# Side-chain swaps in a minibinder against a cupin domain-containing protein

The target was a cupin domain-containing protein from Alphaproteobacteria.

Target sequence: MAKVIRVSDKSDIQEAPGLDAVAELGIEYGVLAEMPARGLSFAKGRVPSGGTVPMHAGPGDYALFVTAGSGFLTLYNAEGAETDRLRYAPGDLILFPPNSQHGWINDAETDFEWFGVDIAAG

Starting minibinder sequence: RKYYLRVTVENKSTKRNNFLVKIKPPSGKAADLQNFLTVAAGATDTFDVELPKSFIESGTVTVEADAKNKSQITEVDLSNPDKLPVGFYKRD

Predicted complex (target, then binder):
């Protein structure tokens, strides 16, 4: 049966199981739904206003759709030095290959929020 | 020639947990490599991290896996480049 999940609604965040803070990254993150037979999970993430997120990566392919907020995606070379800053805004789609080292700068007065699809490596 | 450290994370708890896996070179000459992932209750996830040449040349790295209210630290010897270990980490 079809299911409606309201990603942008703050009430849906309260009903989603465990938006857990990842304190060392400065991210709040929670899985909204899964299709485990296809290696997919669907998640919501947030970086509070004024937050920064240090260099990190995920092990799978990740598709990130910006649902709120504008700021910067920081990119890094293999040695861990920042090489680029790319602006993101609501409606942008950002694609991360496995092990893409990146970070975030939310220098805005509002939260940065996204919807993400994690695609298992194999 | 590229080198990879293979990391395995096991979530032995009854809840999905967020994990931050850090690969730290000694003496702070390079930034830590950090991998964020979520692992379902009772599940295992395995992934490869490409190690920069500077990590190999340091001879040792520390692998730290952080989850809610728990950290685990393992030192990995890289001094023999022809016999690099497959990194392995379990959360109890």
């Amino acid at each position: 049966m079809a299911k409606v999940i309201r990603v942008s609604d703050k009430s849906d965040i309260q009903e989603a199981p465990g938006l857990d803070a990842v304190a060392e990254l400065g991210i709040e993150y929670g899985v909204l739904a899964e299709m485990p037979a296809r290696g997919l999970s669907f998640a919501k993430g947030r970086v509070p206003s004024g937050g920064t997120v240090p260099m990190h990566a995920g092990p799978g392919d990740y598709a990130l759709f910006v649902t709120a907020g504008s700021g910067f995606l920081t990119l890094y070379n293999a040695e861990g030095a920042e090489t680029d800053r790319l602006r993101y805004a609501p409606g942008d789609l950002i694609l991360f290959p496995p092990n893409s080292q990146h970070g975030w700068i939310n220098d805005a007065e509002t939260d940065f929020e996204w919807f993400g699809v994690d695609i298992a490596a194999g | 020639r590229k080198y990879y450290l293979r990391v395995t994370v096991e979530n032995k708890s009854t809840k999905r947990n967020n994990f931050l896996v850090k690969i730290k070179p000694p003496s702070g000459k390079a930034a830590d490599l950090q991998n964020f992932l979520t692992v379902a209750a009772g599940a295992t996830d395995t992934f490869d991290v490409e190690l920069p040449k500077s990590f190999i040349e340091s001879g040792t790295v520390t692998v730290e896996a952080d989850a809610k209210n728990k950290s685990q630290i393992t030192e990995v010897d890289l001094s023999n480049p022809d016999k690099l270990p497959v990194g392995f980490y379990k959360r109890d």

All structures and effects on binding were predicted computationally, and none was measured.

## Phe36Arg

The first variant replaced Phe36, on strand 3 of the binder, with arginine. The phenylalanine had rested against target Val22, Leu25 and Tyr29, and shared a backbone hydrogen bond with Ala57. Predicted recognition of the target was poorer, so the starting design remained the parent sequence. No reliable bound arrangement emerged, probably because this hydrophobic patch accommodated a charge poorly.

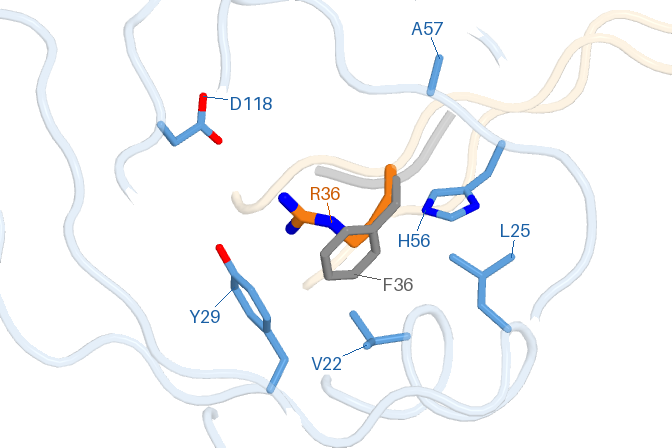
Phe36Arg, with the old side chain in gray, the new one in orange, and target Val22, Leu25, Tyr29, His56, Ala57 and Asp118 in blue. These views use one predicted model apiece and draw its polar contacts as dashes; some don't hold up in repeat predictions, and the text doesn't count them.

## Gln34Tyr

Binder Gln34, also on strand 3, touched target His56 and hydrogen-bonded to the backbones of Met55 and Ala57. When tyrosine took its place, predicted affinity rose, and this variant became the parent sequence. Tyr34 gave up the Met55 bond, kept the other contacts and reached target Leu25 and Pro54, while binder Arg16 settled against target Glu34. More nonpolar surface beside His56 may have contributed.

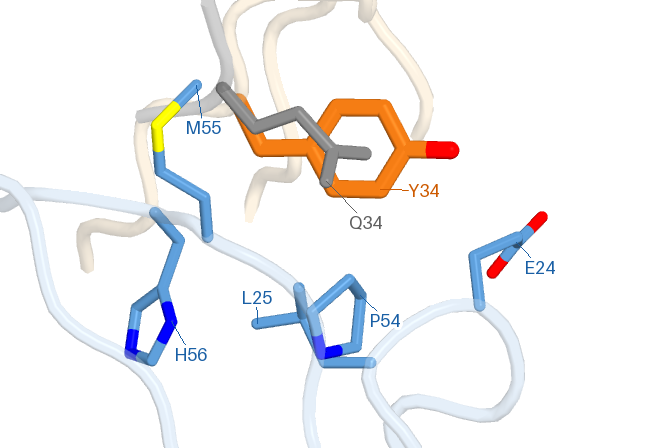
Gln34Tyr beside target Leu25, Pro54, Met55 and His56.

## Leu20Val

On strand 2, binder Leu20 lay against target Glu24 and Leu25 before it was shortened to valine. Computed affinity showed no real departure from the parent sequence, which was retained. Valine reached the same residues, suggesting that a smaller aliphatic group sufficed, although the salt bridge from binder Lys22 to target Glu24 was lost.

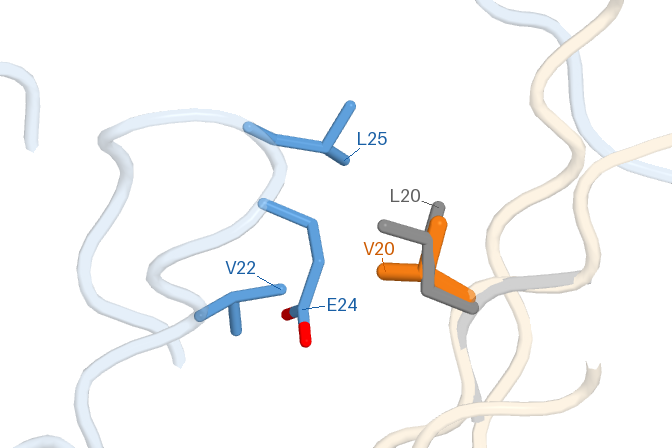
Leu20Val beside target Val22, Glu24 and Leu25.

## Phe36Ile

Isoleucine replaced binder Phe36, which now contacted target Val22, Leu25, Ile27 and Tyr29. This form was predicted to grip the target far less tightly and was discarded. Ile36 kept Val22, Leu25 and the Ala57 backbone bond and gained His56, but lost Ile27 and Tyr29. Binder Thr38 also parted from target Tyr29 and Val31. Hydrophobicity alone seemed insufficient without the reach and flat face of the ring.

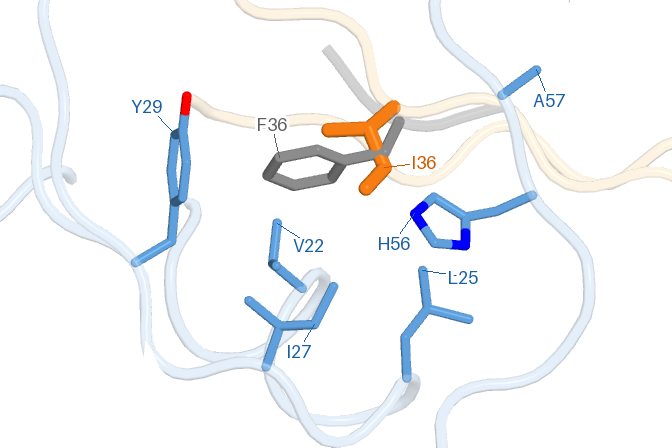
Phe36Ile among target Val22, Leu25, Ile27, Tyr29 and His56.

## Leu37Tyr

Binder Leu37, a strand 3 residue leaning on target Pro59, was exchanged for tyrosine. Carrying this swap, the binder was expected to bind worse than the parent sequence, so leucine stayed. Tyrosine still met Pro59, leaving the decline unexplained by contacts, though its rigid bulk or hydroxyl may have fitted poorly.

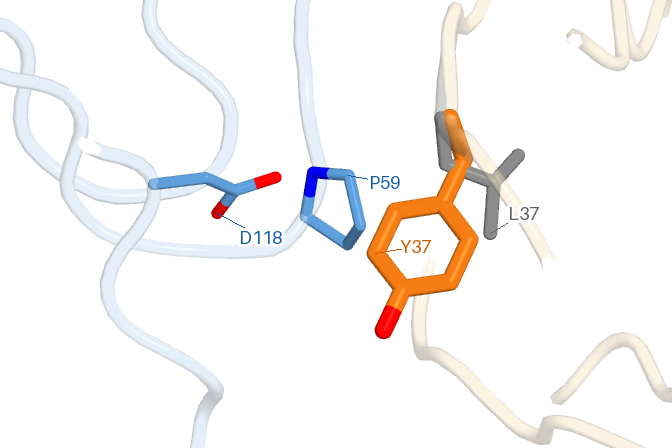
Leu37Tyr near target Pro59 and Asp118.

## Thr74Lys

Lysine was introduced on strand 6 at binder Thr74, which had no persistent contact with the target. Modelled recognition was intact but no better, and the swap was not kept. Lysine likewise found no partner, and the loss of a contact between binder Asn18 and target Val22 had no evident cost.

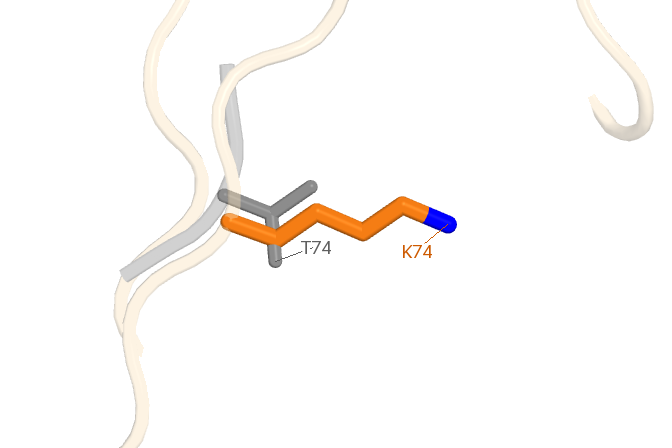
Thr74Lys, with no target residue near enough to show.

## Ala67Arg

Binder Ala67, on strand 5, also lacked a stable target contact. With arginine in its place, predicted affinity held, and the parent sequence stood. Arginine did not engage the target either. Contacts from binder Asn18 to target Val22 and from binder Phe36 to target Ile27 lapsed, suggesting that neither was essential.

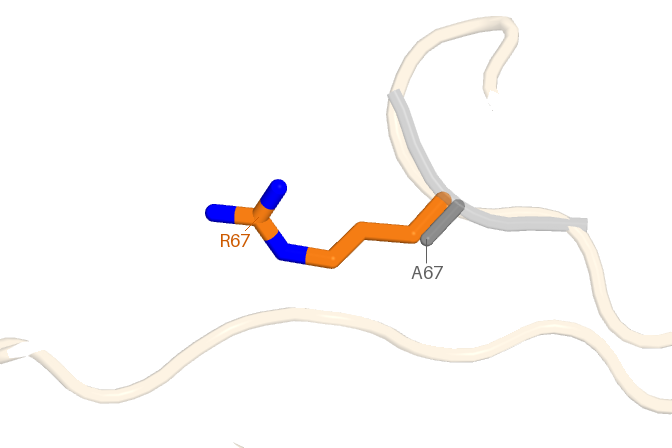
Ala67Arg, with no target residue in drawing range.

## Tyr34Lys

Lysine replaced binder Tyr34, which had touched target Leu25, Pro54 and His56. Computed affinity was about level with the parent sequence, and tyrosine was retained. Lys34 kept only His56 and the Ala57 backbone bond. Its methylene chain may have substituted for the ring against His56, which would make the Leu25 and Pro54 contacts dispensable.

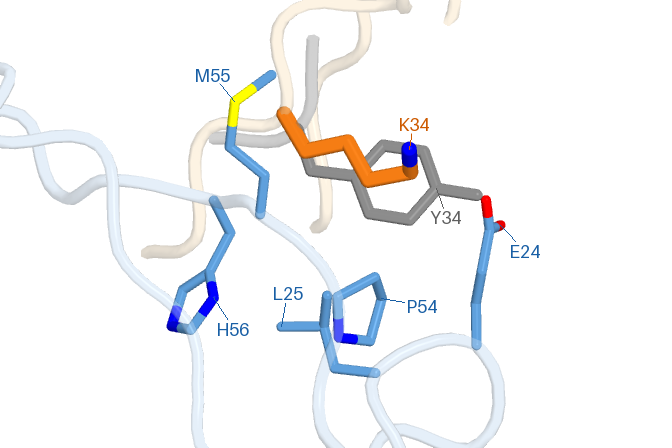
Tyr34Lys beside target Leu25, Pro54 and His56.

## Pro85Glu

On strand 7, binder Pro85 made no lasting target contact and was changed to glutamate. The Pro85Glu form was predicted to grip more tightly and became the parent sequence. The contacts offered no clear explanation, since Glu85 had no steady partner either. Elsewhere, binder Asp66 no longer sat close to the like charge of target Glu24, possibly easing repulsion, while binder Asn18 and Phe36 lost touch with target Val22 and Ile27, respectively.

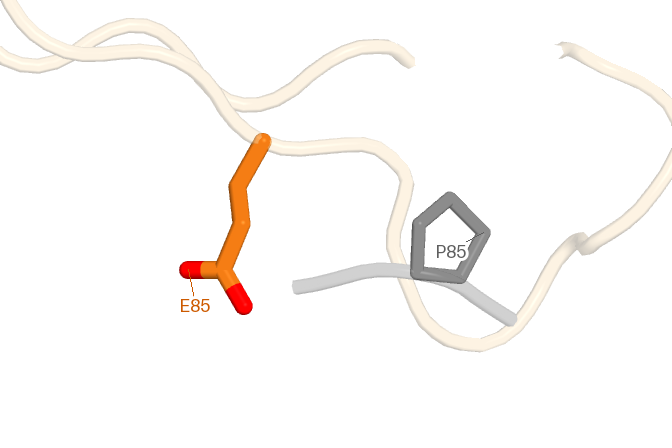
Pro85Glu, with the old binder superposed on the new pose and no target residue close enough to draw.

## Phe47Leu

Binder Phe47, which lay against target Pro59 from strand 4, was reduced to leucine. With this swap, the binder was modelled as binding worse than the parent sequence, and phenylalanine stayed. Leucine still touched Pro59 but probably covered it less well, as aromatic faces pair favorably with proline rings. Binder Asp66 also returned to the vicinity of target Glu24.

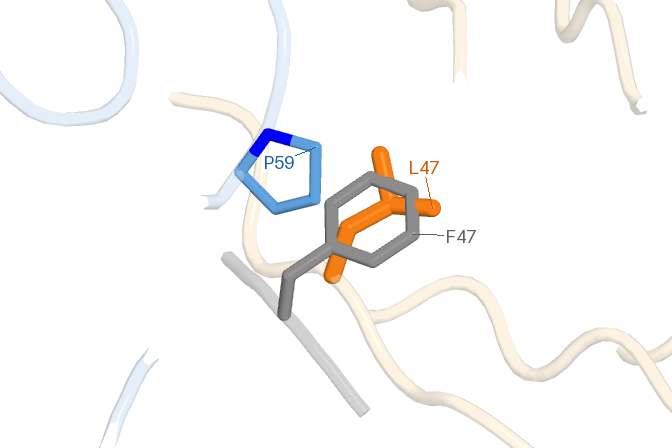
Phe47Leu against target Pro59.

## Asp48Asn

Binder Asp48, on strand 4, only grazed target Asn99. In the Asp48Asn variant, predicted recognition was essentially unchanged, and the swap was set aside. Asparagine made the same marginal contact, so the charge here appeared unimportant.

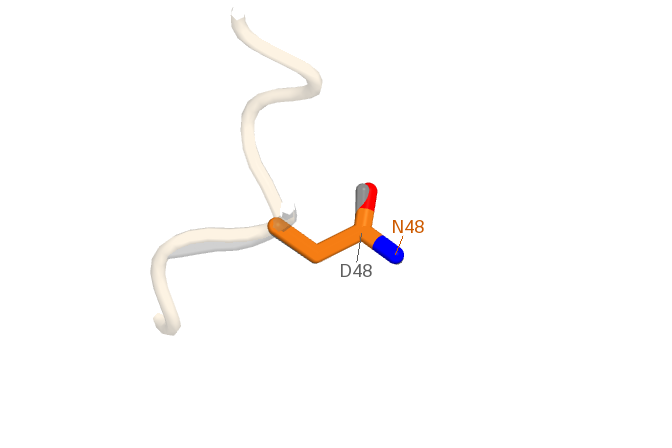
Asp48Asn, with no target residue near enough to appear.

## Phe47Trp

Binder Phe47, the aromatic partner of target Pro59, was next enlarged to tryptophan. Predicted affinity fell sharply, and the variant was rejected. The binder could no longer be placed on the target with confidence. The indole was plausibly too large for a site that leucine had underfilled.

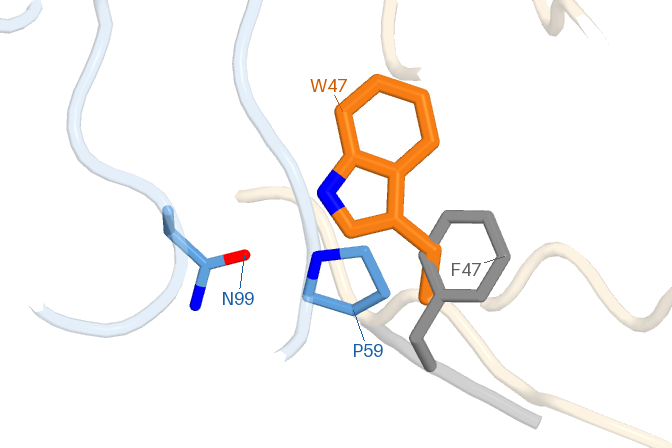
Phe47Trp, superposed on the earlier design's pose, near target Pro59 and Asn99.

## Pro52Val

Valine replaced binder Pro52, a loop residue in contact with target Glu79. Computed affinity declined from that of the parent sequence, which was kept. Val52 met target Ala78 instead, and the backbone hydrogen bond from binder Lys53 to Glu79 disappeared. The restricted backbone of proline may have held this loop in a favorable shape.

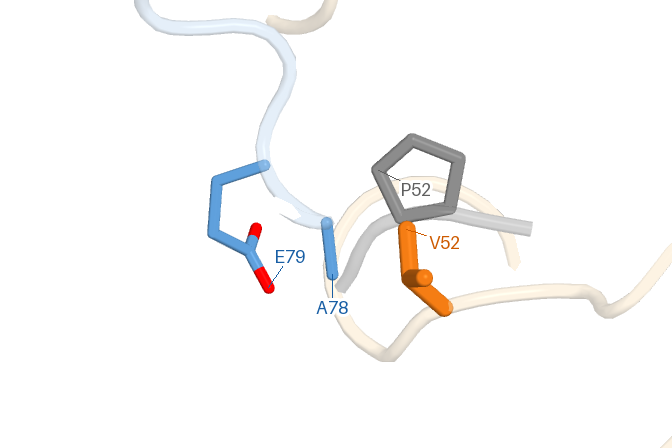
Pro52Val beside target Ala78 and Glu79.

## Glu64Arg

This swap reversed the charge of binder Glu64, on strand 5, which had no steady contact in the parent sequence but had lain near target Glu24 in the starting design. The arginine form was predicted to hold the target more tightly and was carried forward. Arg64 formed a salt bridge with Glu24, which apparently outweighed the loss of contacts from binder Pro52 and Lys53 to target Glu79.

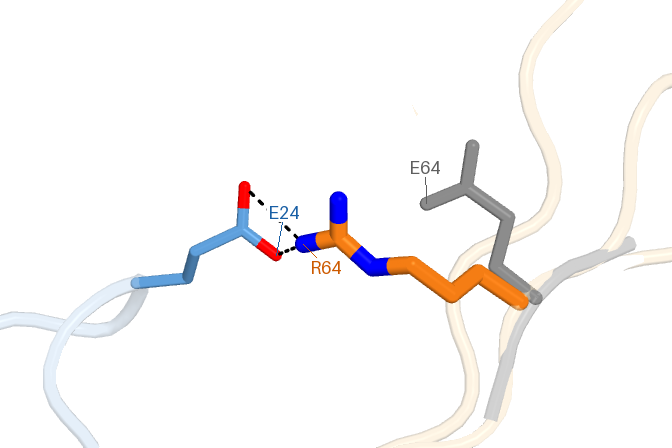
Glu64Arg beside target Glu24.

## Asn35Thr

Binder Asn35, on strand 3, just brushed target Ala57. Carrying threonine there, the binder was expected to bind much like the parent sequence, which remained in place. Thr35 reached target Pro59, but perhaps added little to the cover already supplied by binder Leu37 and Phe47.

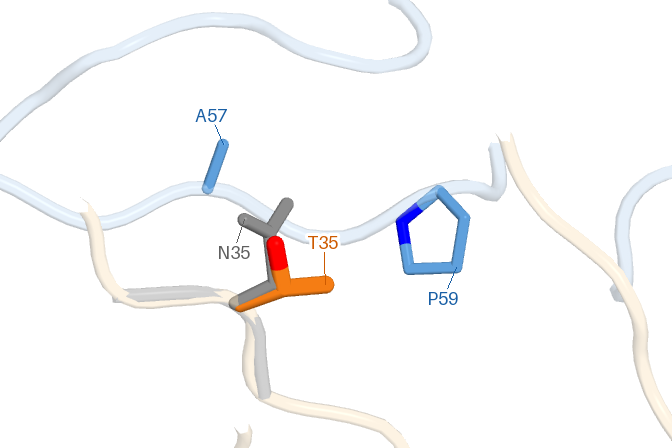
Asn35Thr near target Ala57 and Pro59.

## Leu37Met

Methionine replaced binder Leu37, which abutted target Pro59. Modelled recognition was preserved without gain, and the swap was not adopted. Met37 kept the Pro59 contact, while binder Thr38 and Pro52 regained target Val31 and Glu79, respectively. A flexible nonpolar chain of about leucine's size seemed to fit where tyrosine had not.

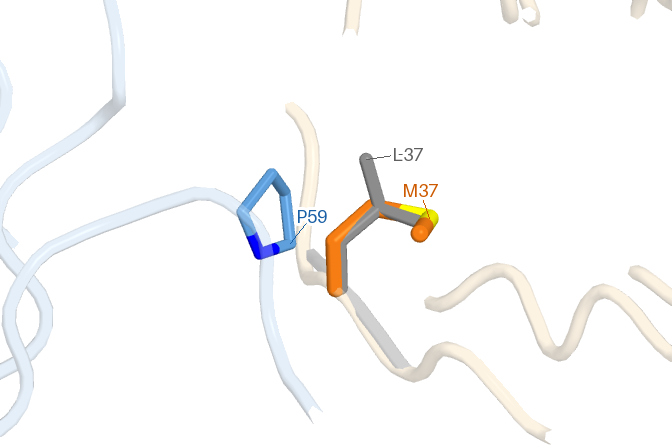
Leu37Met against target Pro59.

## Thr38Gln

Binder Thr38, on strand 3, made only glancing contact with target Val31, Ser41 and Asp118. When glutamine was put there, predicted affinity dropped, so threonine was retained. Gln38 lay against target Tyr29, where its longer polar chain may have been partly buried without a compensating hydrogen bond.

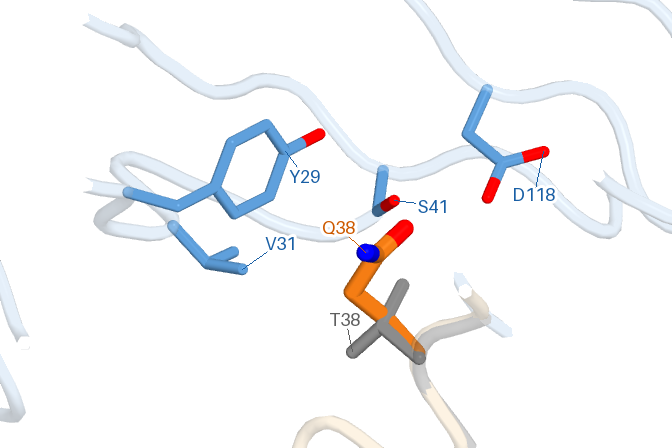
Thr38Gln among target Tyr29, Val31, Ser41 and Asp118.

## Gln34Tyr, Glu64Arg and Pro85Glu together

The best design combined these three swaps. It was predicted to bind far better than the starting design, with a confidently modelled interface.

Final sequence: RKYYLRVTVENKSTKRNNFLVKIKPPSGKAADLYNFLTVAAGATDTFDVELPKSFIESGTVTVRADAKNKSQITEVDLSNPDKLEVGFYKRD

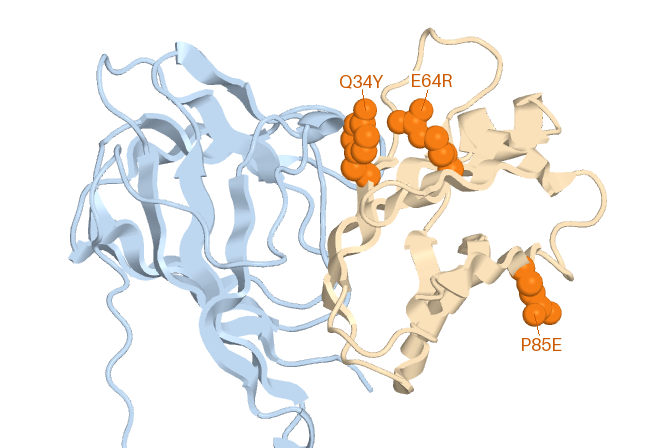
The final complex, with the target in pale blue, the binder in pale orange, and the Gln34Tyr, Glu64Arg and Pro85Glu side chains as orange spheres.

The predictions favored a binder whose strand 3 paired with the backbone of target Ala57 through positions 34 and 36. Binder position 36 did best with phenylalanine spanning target Val22, Leu25 and Tyr29, whereas position 34 accepted either tyrosine or lysine against target His56. Target Pro59 was best served by phenylalanine at binder position 47 and leucine or methionine at 37. At binder position 20, leucine or valine sufficed beside target Leu25.

Around this core, the predictions favored positive residues facing the target's acids. Binder Arg64 and Lys22 paired with target Glu24, Arg16 with target Glu34, and Lys68 with target Asp20, although only position 64 was tested directly. Glutamate at binder position 85 was also preferred, for unclear reasons. The binder changes to avoid, on this computed evidence, were a charged or branched aliphatic residue at 36, a smaller or larger one at 47, tyrosine at 37, glutamine at 38, and valine in place of the loop proline at 52.